The target was a helix-turn-helix protein from Alphaproteobacteria.

Target sequence: MTPQQCKAARAMLGLSQDGLAKRSGVAVSSIIPFEKGQRAPRNATLAAIRTALEAAGVEFIEENGGGAGVRLRR

Starting nanobody (VHH), numbered sequentially along the chain: EVQLVESGGGLVQAGGSLRLFCAASGFTLSSVDTAWLRQAPGKRREWVALIDKDGDTNYADSVKDRFTISRDNAKNTVSLQMNSLKPEDTAIYFCARAGDGLSELWGQGTQVTVSS

Predicted starting complex, target first:
Amino acid sequence: MTPQQCKAARAMLGLSQDGLAKRSGVAVSSIIPFEKGQRAPRNATLAAIRTALEAAGVEFIEENGGGAGVRLRR
Amino acid sequence: EVQLVESGGGLVQAGGSLRLFCAASGFTLSSVDTAWLRQAPGKRREWVALIDKDGDTNYADSVKDRFTISRDNAKNTVSLQMNSLKPEDTAIYFCARAGDGLSELWGQGTQVTVSS
Repeated sequence: MTPQQCKAARAMLGLSQDGLAKRSGVAVSSIIPFEKGQRAPRNATLAAIRTALEAAGVEFIEENGGGAGVRLRR
Repeated sequence: EVQLVESGGGLVQAGGSLRLFCAASGFTLSSVDTAWLRQAPGKRREWVALIDKDGDTNYADSVKDRFTISRDNAKNTVSLQMNSLKPEDTAIYFCARAGDGLSELWGQGTQVTVSS
């Protein structure tokens, strides 16, 4: 999951960075620099964010088969 | 009261250009992140482009270098310039906001049809 995919996913869900922090259990101070491309979070942190976004209804599209993207399951 | 309205869609030939607009009422686009989404017939809704409240832009790989998102704070609009259009870009295009955990908000959409 790239910074761009994270920003796109939470925008599709109507979530602020604080809203994503609440859903994922991750501090907003980890989300902000990740989305800015300034710092890579630990794998556990990245997994928590991804899990929260997927649970809310997002699918991440892998680069193989048309490039990285995001779509809604429904 | 709170509303997003998309416009600017139409029929265009492959290789052509089209500019979409998203107008907000009841809130200020400069205070939220704004995304363009699209949904082709029989497909799920997918992300196209995003402009955050700081003005940074991001694009899906499928539209990178062909589409440009921008925001006009004075008019409270976001636009999507679409160049080098392909038949695969045919879809209903929606704008959506993300700001503070409010309910998702998007407009009715505007149809873009790219003929070969």

All structures and binding effects described here were computed, and none was measured.

The complex with the binder bearing L50→M and D100→S was predicted to be looser than with the starting design, the initial template. In CDR2, L50 had rested against target K7, while D100 in CDR3 had only grazed target S16. The variant could not be placed reliably on the target, so its contacts were unknown.

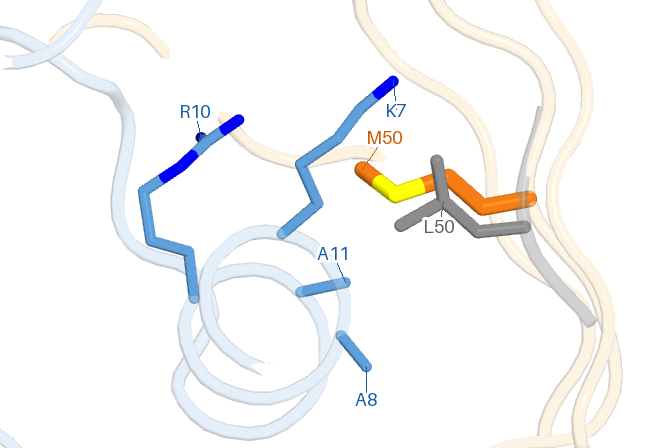
L50→M near target K7, A8, R10 and A11, with the old side chain gray, the new one orange and target residues blue. Throughout, dashed lines are the polar contacts of just the one model drawn; the description keeps to bonds found in a majority of the models.

The L50→N and D52→E mutations reduced predicted affinity. Both template residues had leaned on target K7, and CDR2 residue D52 had formed a salt bridge with it. Glutamate kept the charge but added length, and asparagine made position 50 polar. Either might have disturbed the fit, though no dependable pose emerged.

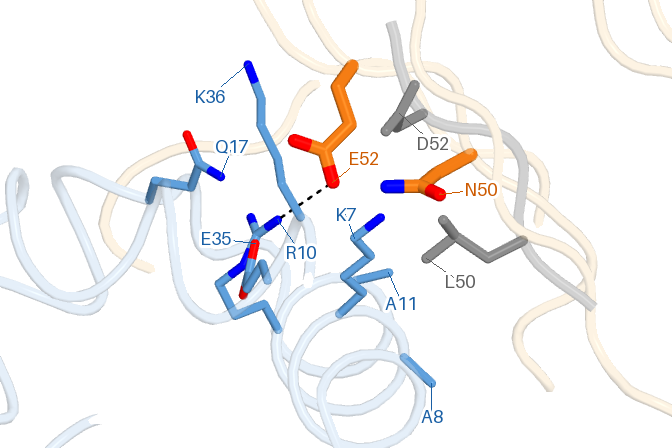
D52→E and L50→N near target K7, R10, E35 and K36.

Following D33→W and G101→N, the target was expected to be bound far worse than by the template. D33 in CDR1 had formed a salt bridge with target R10, which a bulky, neutral tryptophan could not reproduce. G101 in CDR3 had only skimmed the target's G14–S16 loop. The binding geometry was unresolved, and neither mutation could be singled out.

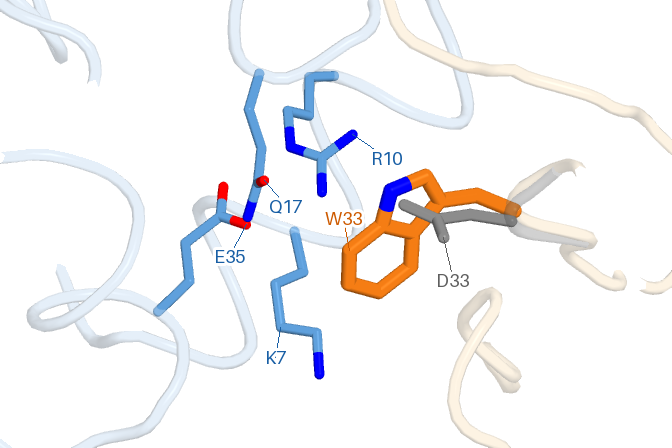
D33→W, laid onto the template's pose, near target K7, R10, Q17 and E35.

The variant with L50→D and N58→Y was judged a much poorer binder in the prediction. N58 in CDR2 had touched target Q4 and hydrogen-bonded to K7. No trustworthy pose was found, but tyrosine may have been too large there, and aspartate removed the nonpolar surface of L50.

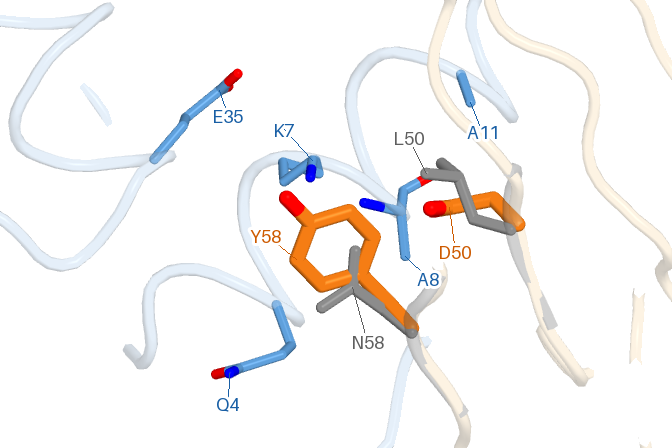
N58→Y and L50→D, laid onto the template's pose, near target Q4, K7, A8 and A11.

With D52→L and D100→S, modelled recognition of the target was far poorer, and the binder's placement was uncertain. Leucine is similar to aspartate in shape but cannot form the salt bridge with target K7. Since D100 had made so little contact, the lost charge at position 52 was the likelier cause.

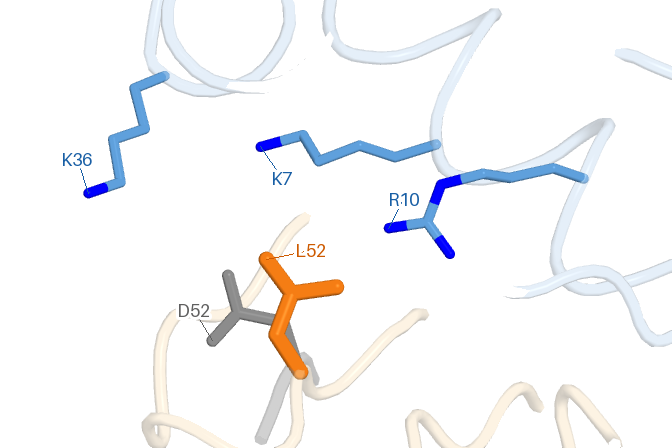
D52→L near target K7, R10 and K36.

For predicted binding, D52→W with D100→S was strongly detrimental, again without a convincing pose. Tryptophan removed the charge facing target K7 and added considerable bulk. Together with the glutamate and leucine variants, this suggested that the site suited a short acid, although position 52 was never changed alone.

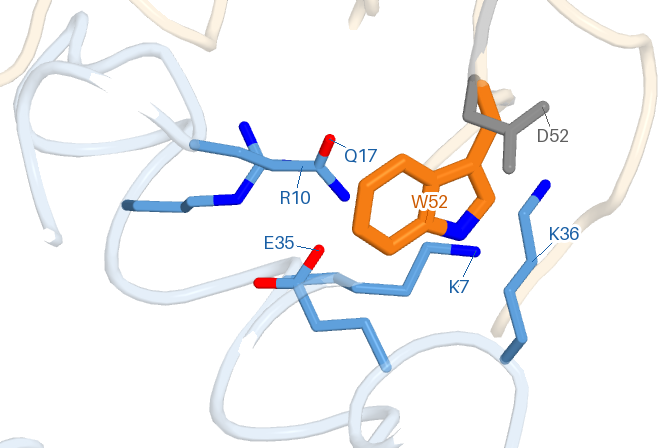
D52→W, laid onto the template's pose, near target K7, R10, E35 and K36.

The binder bearing Y59→S and A98→S likely formed a tighter complex, and it became the template. CDR2 position 59 had no persistent contact before or after. In CDR3, A98 had sat against target A11 and G14, whereas serine lightly touched these along with R10 and L15. Binder E104 also gained a salt bridge with target R74. CDR3 may have settled differently, but the contacts did not show which mutation helped.

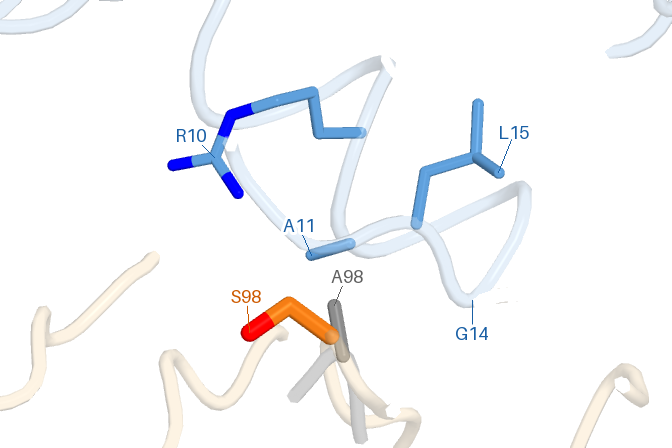
A98→S near target R10, A11, G14 and L15.

The D100→S and E104→R mutations enhanced predicted affinity, and both were carried forward. In CDR3, R104 kept the contact that E104 had made with target L13, and exchanged the R74 salt bridge for a hydrogen bond to the backbone of target A56. Arginine's long side chain can lie along a leucine while its tip reaches a carbonyl, which may have suited this site. Position 100 stayed at the fringe. Its serine had also appeared in weaker variants, so it was evidently tolerable but not clearly helpful.

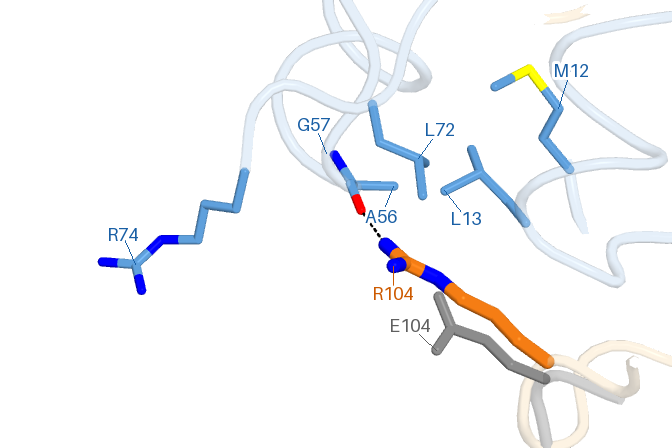
E104→R near target L13, A56, L72 and R74.

Following S103→G and L105→F, the target was predicted to be bound far better, and this variant became the template. Neither CDR3 position had made lasting contact; afterwards G103 just brushed target L13 and G14, and F105 still had no steady partner. The main change was in backbone hydrogen bonding. Binder G99 traded target S16 for L15, S100 paired with G14, and R104 paired with L13. Glycine's flexibility may have let the loop lie closer, though phenylalanine could also have shaped it.

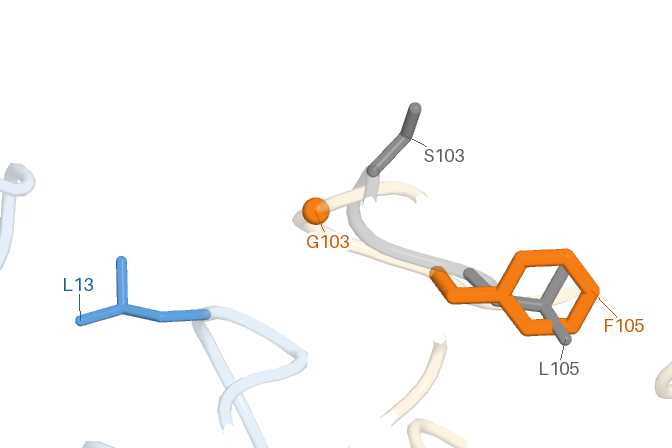
S103→G and L105→F near target L13.

The G99→A and G101→S variant was computed to bind far worse than this template. G99 had made backbone hydrogen bonds with target G14 and L15, but alanine only grazed that loop, and position 101 lost its faint contact with G14. The backbone bonds from binder S100 and R104 disappeared too. Even small side chains seemed to upset the close fit of CDR3.

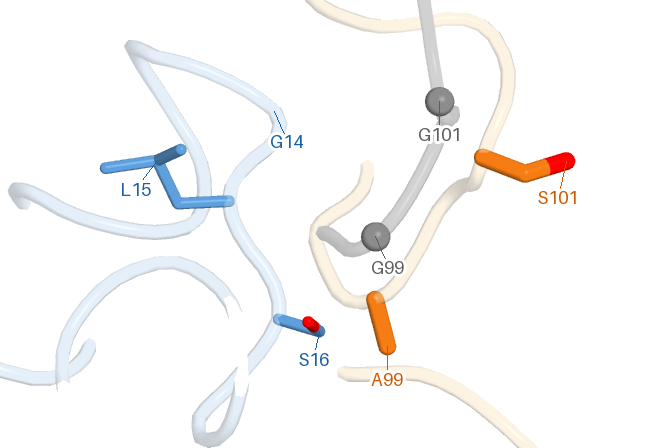
G99→A and G101→S near target G14, L15 and S16.

With R97→Q and S100→F, predicted recognition was much poorer. CDR3 position 97 remained in marginal contact with target A11 and G14. F100 lost the backbone bond to G14 and found no stable replacement. Binder G99 also lost its bond to G14, and framework D61 came away from target A68. Phenylalanine may have displaced the loop, or R97 may have been supporting it.

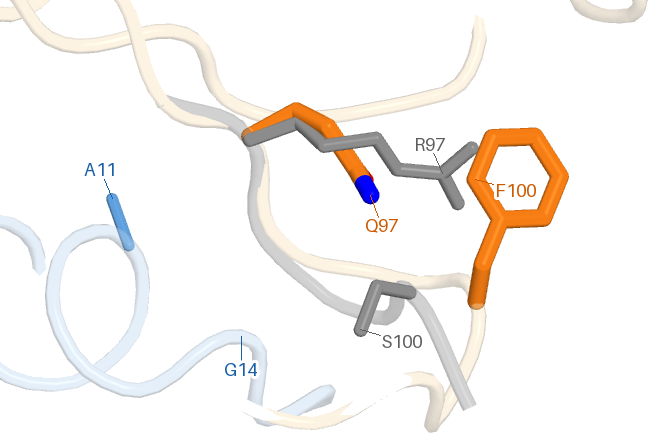
R97→Q and S100→F near target A11 and G14.

For binding, N58→S with S98→L was predicted to be highly detrimental. S58 still hydrogen-bonded to target K7 but no longer to Q4. L98 pressed on target A11, G14 and L15, where serine had touched lightly. Binder D56 gained a salt bridge with target K36, while framework L37 left M12 and R44 left R73. These distant changes suggested that the binder had shifted, perhaps to accommodate leucine.

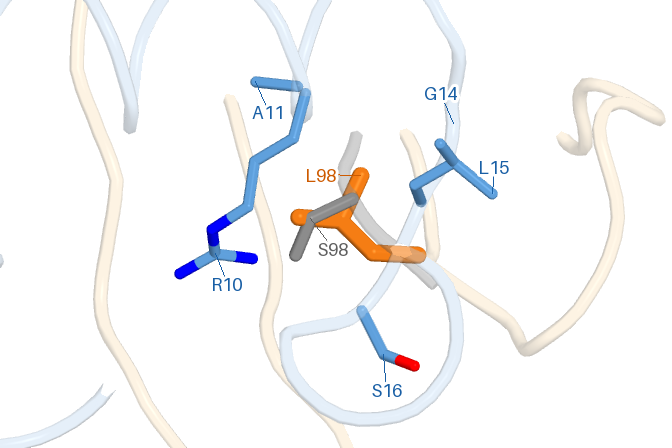
S98→L near target R10, A11, G14 and L15.

The complex with the binder bearing S98→N and G103→F was likely looser than with the template. N98 made firmer contact with target A11, and F103 with L13, while framework W47 lost contact with target Q4. The added packing brought no net benefit, possibly because both positions had little room to spare.

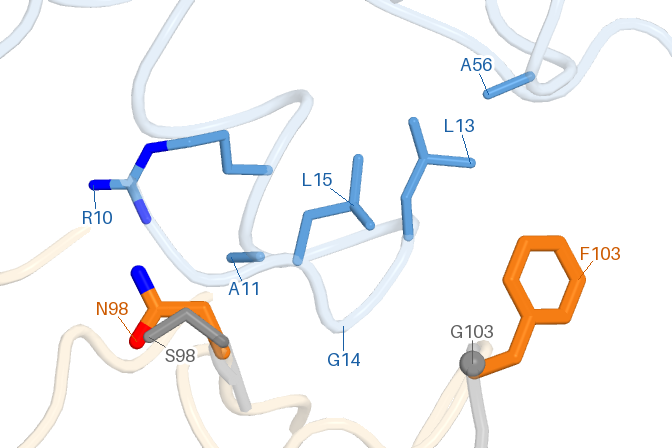
S98→N and G103→F near target A11, L13, G14 and L15.

The R97→Q and G99→T mutations sharply reduced predicted affinity. Q97 touched target A11 and G14 as faintly as arginine had. T99 lost the backbone bonds to G14 and L15, and those from binder S100 and R104 went as well. The resemblance to the G99→A variant suggested that a side chain at position 99 obstructed the pairing.

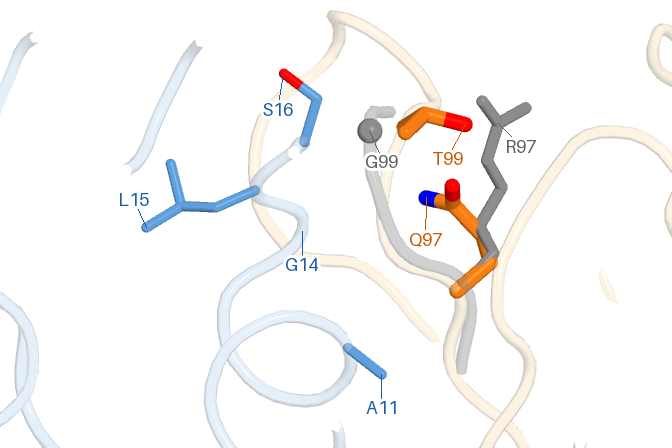
G99→T and R97→Q near target A11, G14, L15 and S16.

Following S98→T and G103→D, the target was expected to be bound much less well. T98 lay against target R10 and A11, D103 made a backbone bond to L13, and binder L102 picked up contacts with L13, L15 and A56. However, the G99–L15 and S100–G14 backbone bonds broke. CDR3 apparently rearranged, and its new contacts did not make up for the old ones.

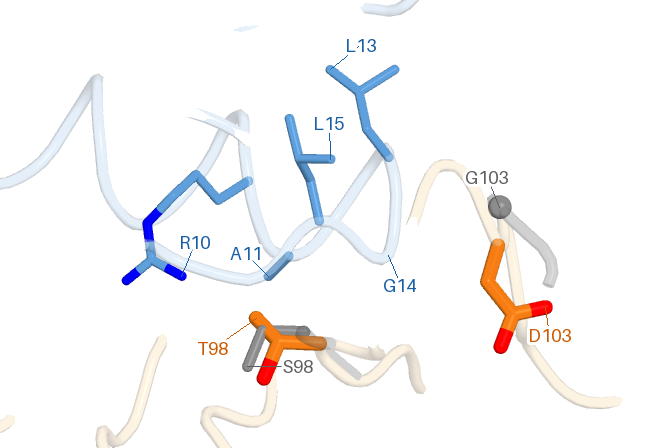
S98→T and G103→D near target R10, A11, L13 and G14.

The R97→F and G99→D variant was judged far worse in computed binding. F97 stayed at the edge of target A11 and G14. Like alanine and threonine, D99 lost the backbone bonds to G14 and L15. These chemically different replacements all pointed to a need for glycine, although each came with a second mutation.

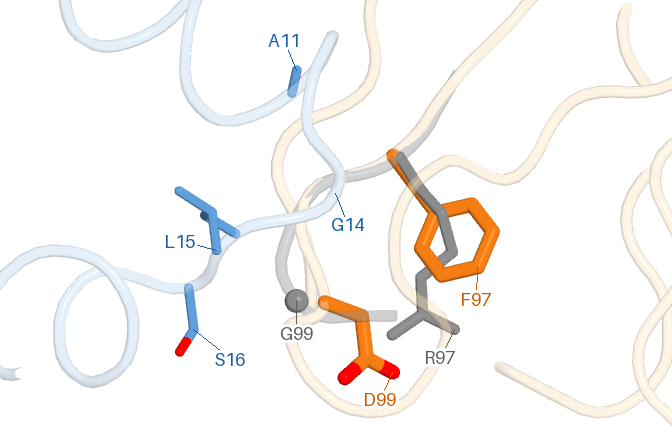
G99→D and R97→F near target A11, G14, L15 and S16.

With L50→N and G103→E, modelled recognition was far poorer. L50 had fitted against target K7 and A8, which asparagine only skimmed, and E103 merely brushed G14. Binder N58 lost its hydrogen bond to K7 and D61 detached from A68, although D54 gained a salt bridge with target K36. Losing leucine may have loosened CDR2, while glutamate may have restricted CDR3.

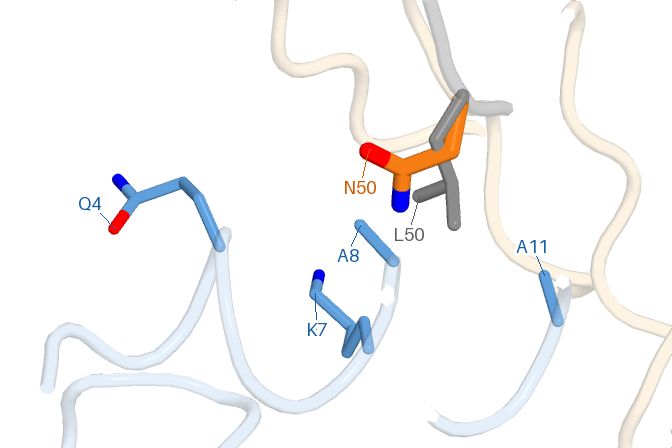
L50→N near target Q4, K7, A8 and A11.

For predicted binding, L50→Q with S98→Y was severely detrimental, and no reliable pose was obtained. Glutamine put a polar group where leucine had met target K7 and A8. Tyrosine probably crowded the space beside A11 and G14, consistent with the other enlargements of S98.

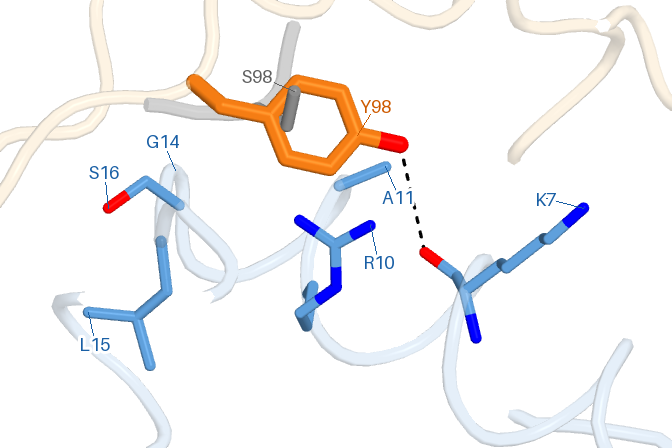
S98→Y near target R10, A11, G14 and L15.

The best design was the template carrying Y59→S, A98→S, D100→S, S103→G, E104→R and L105→F, which was predicted to bind far better than the starting nanobody.

Final sequence: EVQLVESGGGLVQAGGSLRLFCAASGFTLSSVDTAWLRQAPGKRREWVALIDKDGDTNSADSVKDRFTISRDNAKNTVSLQMNSLKPEDTAIYFCARSGSGLGRFWGQGTQVTVSS

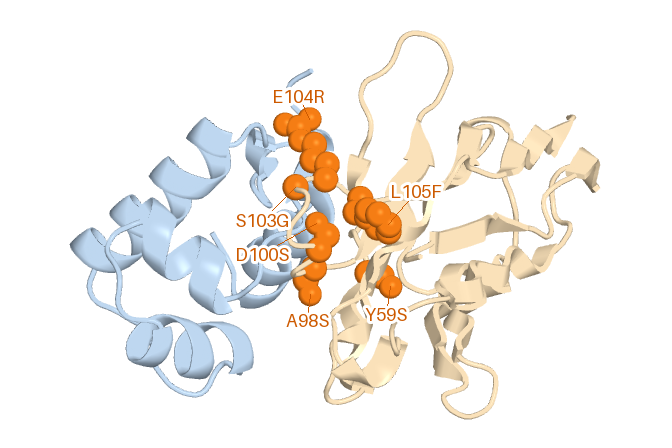
The final complex, with the target pale blue, the binder pale orange and side chains that differ from the start shown as orange spheres.

Along the target helix running from Q4 to L13, the predictions favored short acids at binder D33 and D52, facing R10 and K7. They also favored leucine at position 50, against K7 and A8, and asparagine at 58, hydrogen-bonded to Q4 and K7.

At target L13, G14 and L15, the predictions favored backbone pairing with a CDR3 rich in small residues: serine at 98 and 100, and glycine at 99 and 103, with G101 also retained. R104 supplied a long side chain that lay on L13 and reached the backbone of A56.

The binder's framework formed the rest of the modelled interface and was never varied. R45 and W47 paired with the backbone of the target strand at L72 and V70, R44 formed a salt bridge with E59, and D61 hydrogen-bonded to A68. Nonpolar L37 and W106 covered target M12 and L72.

The predictions disfavored replacing the acids at 33 or 52, making position 50 polar, enlarging S98, or adding side chains at 99 or 103. Because mutations came in pairs, these preferences were inferences, and extra packing generally did not pay when it cost backbone hydrogen bonds.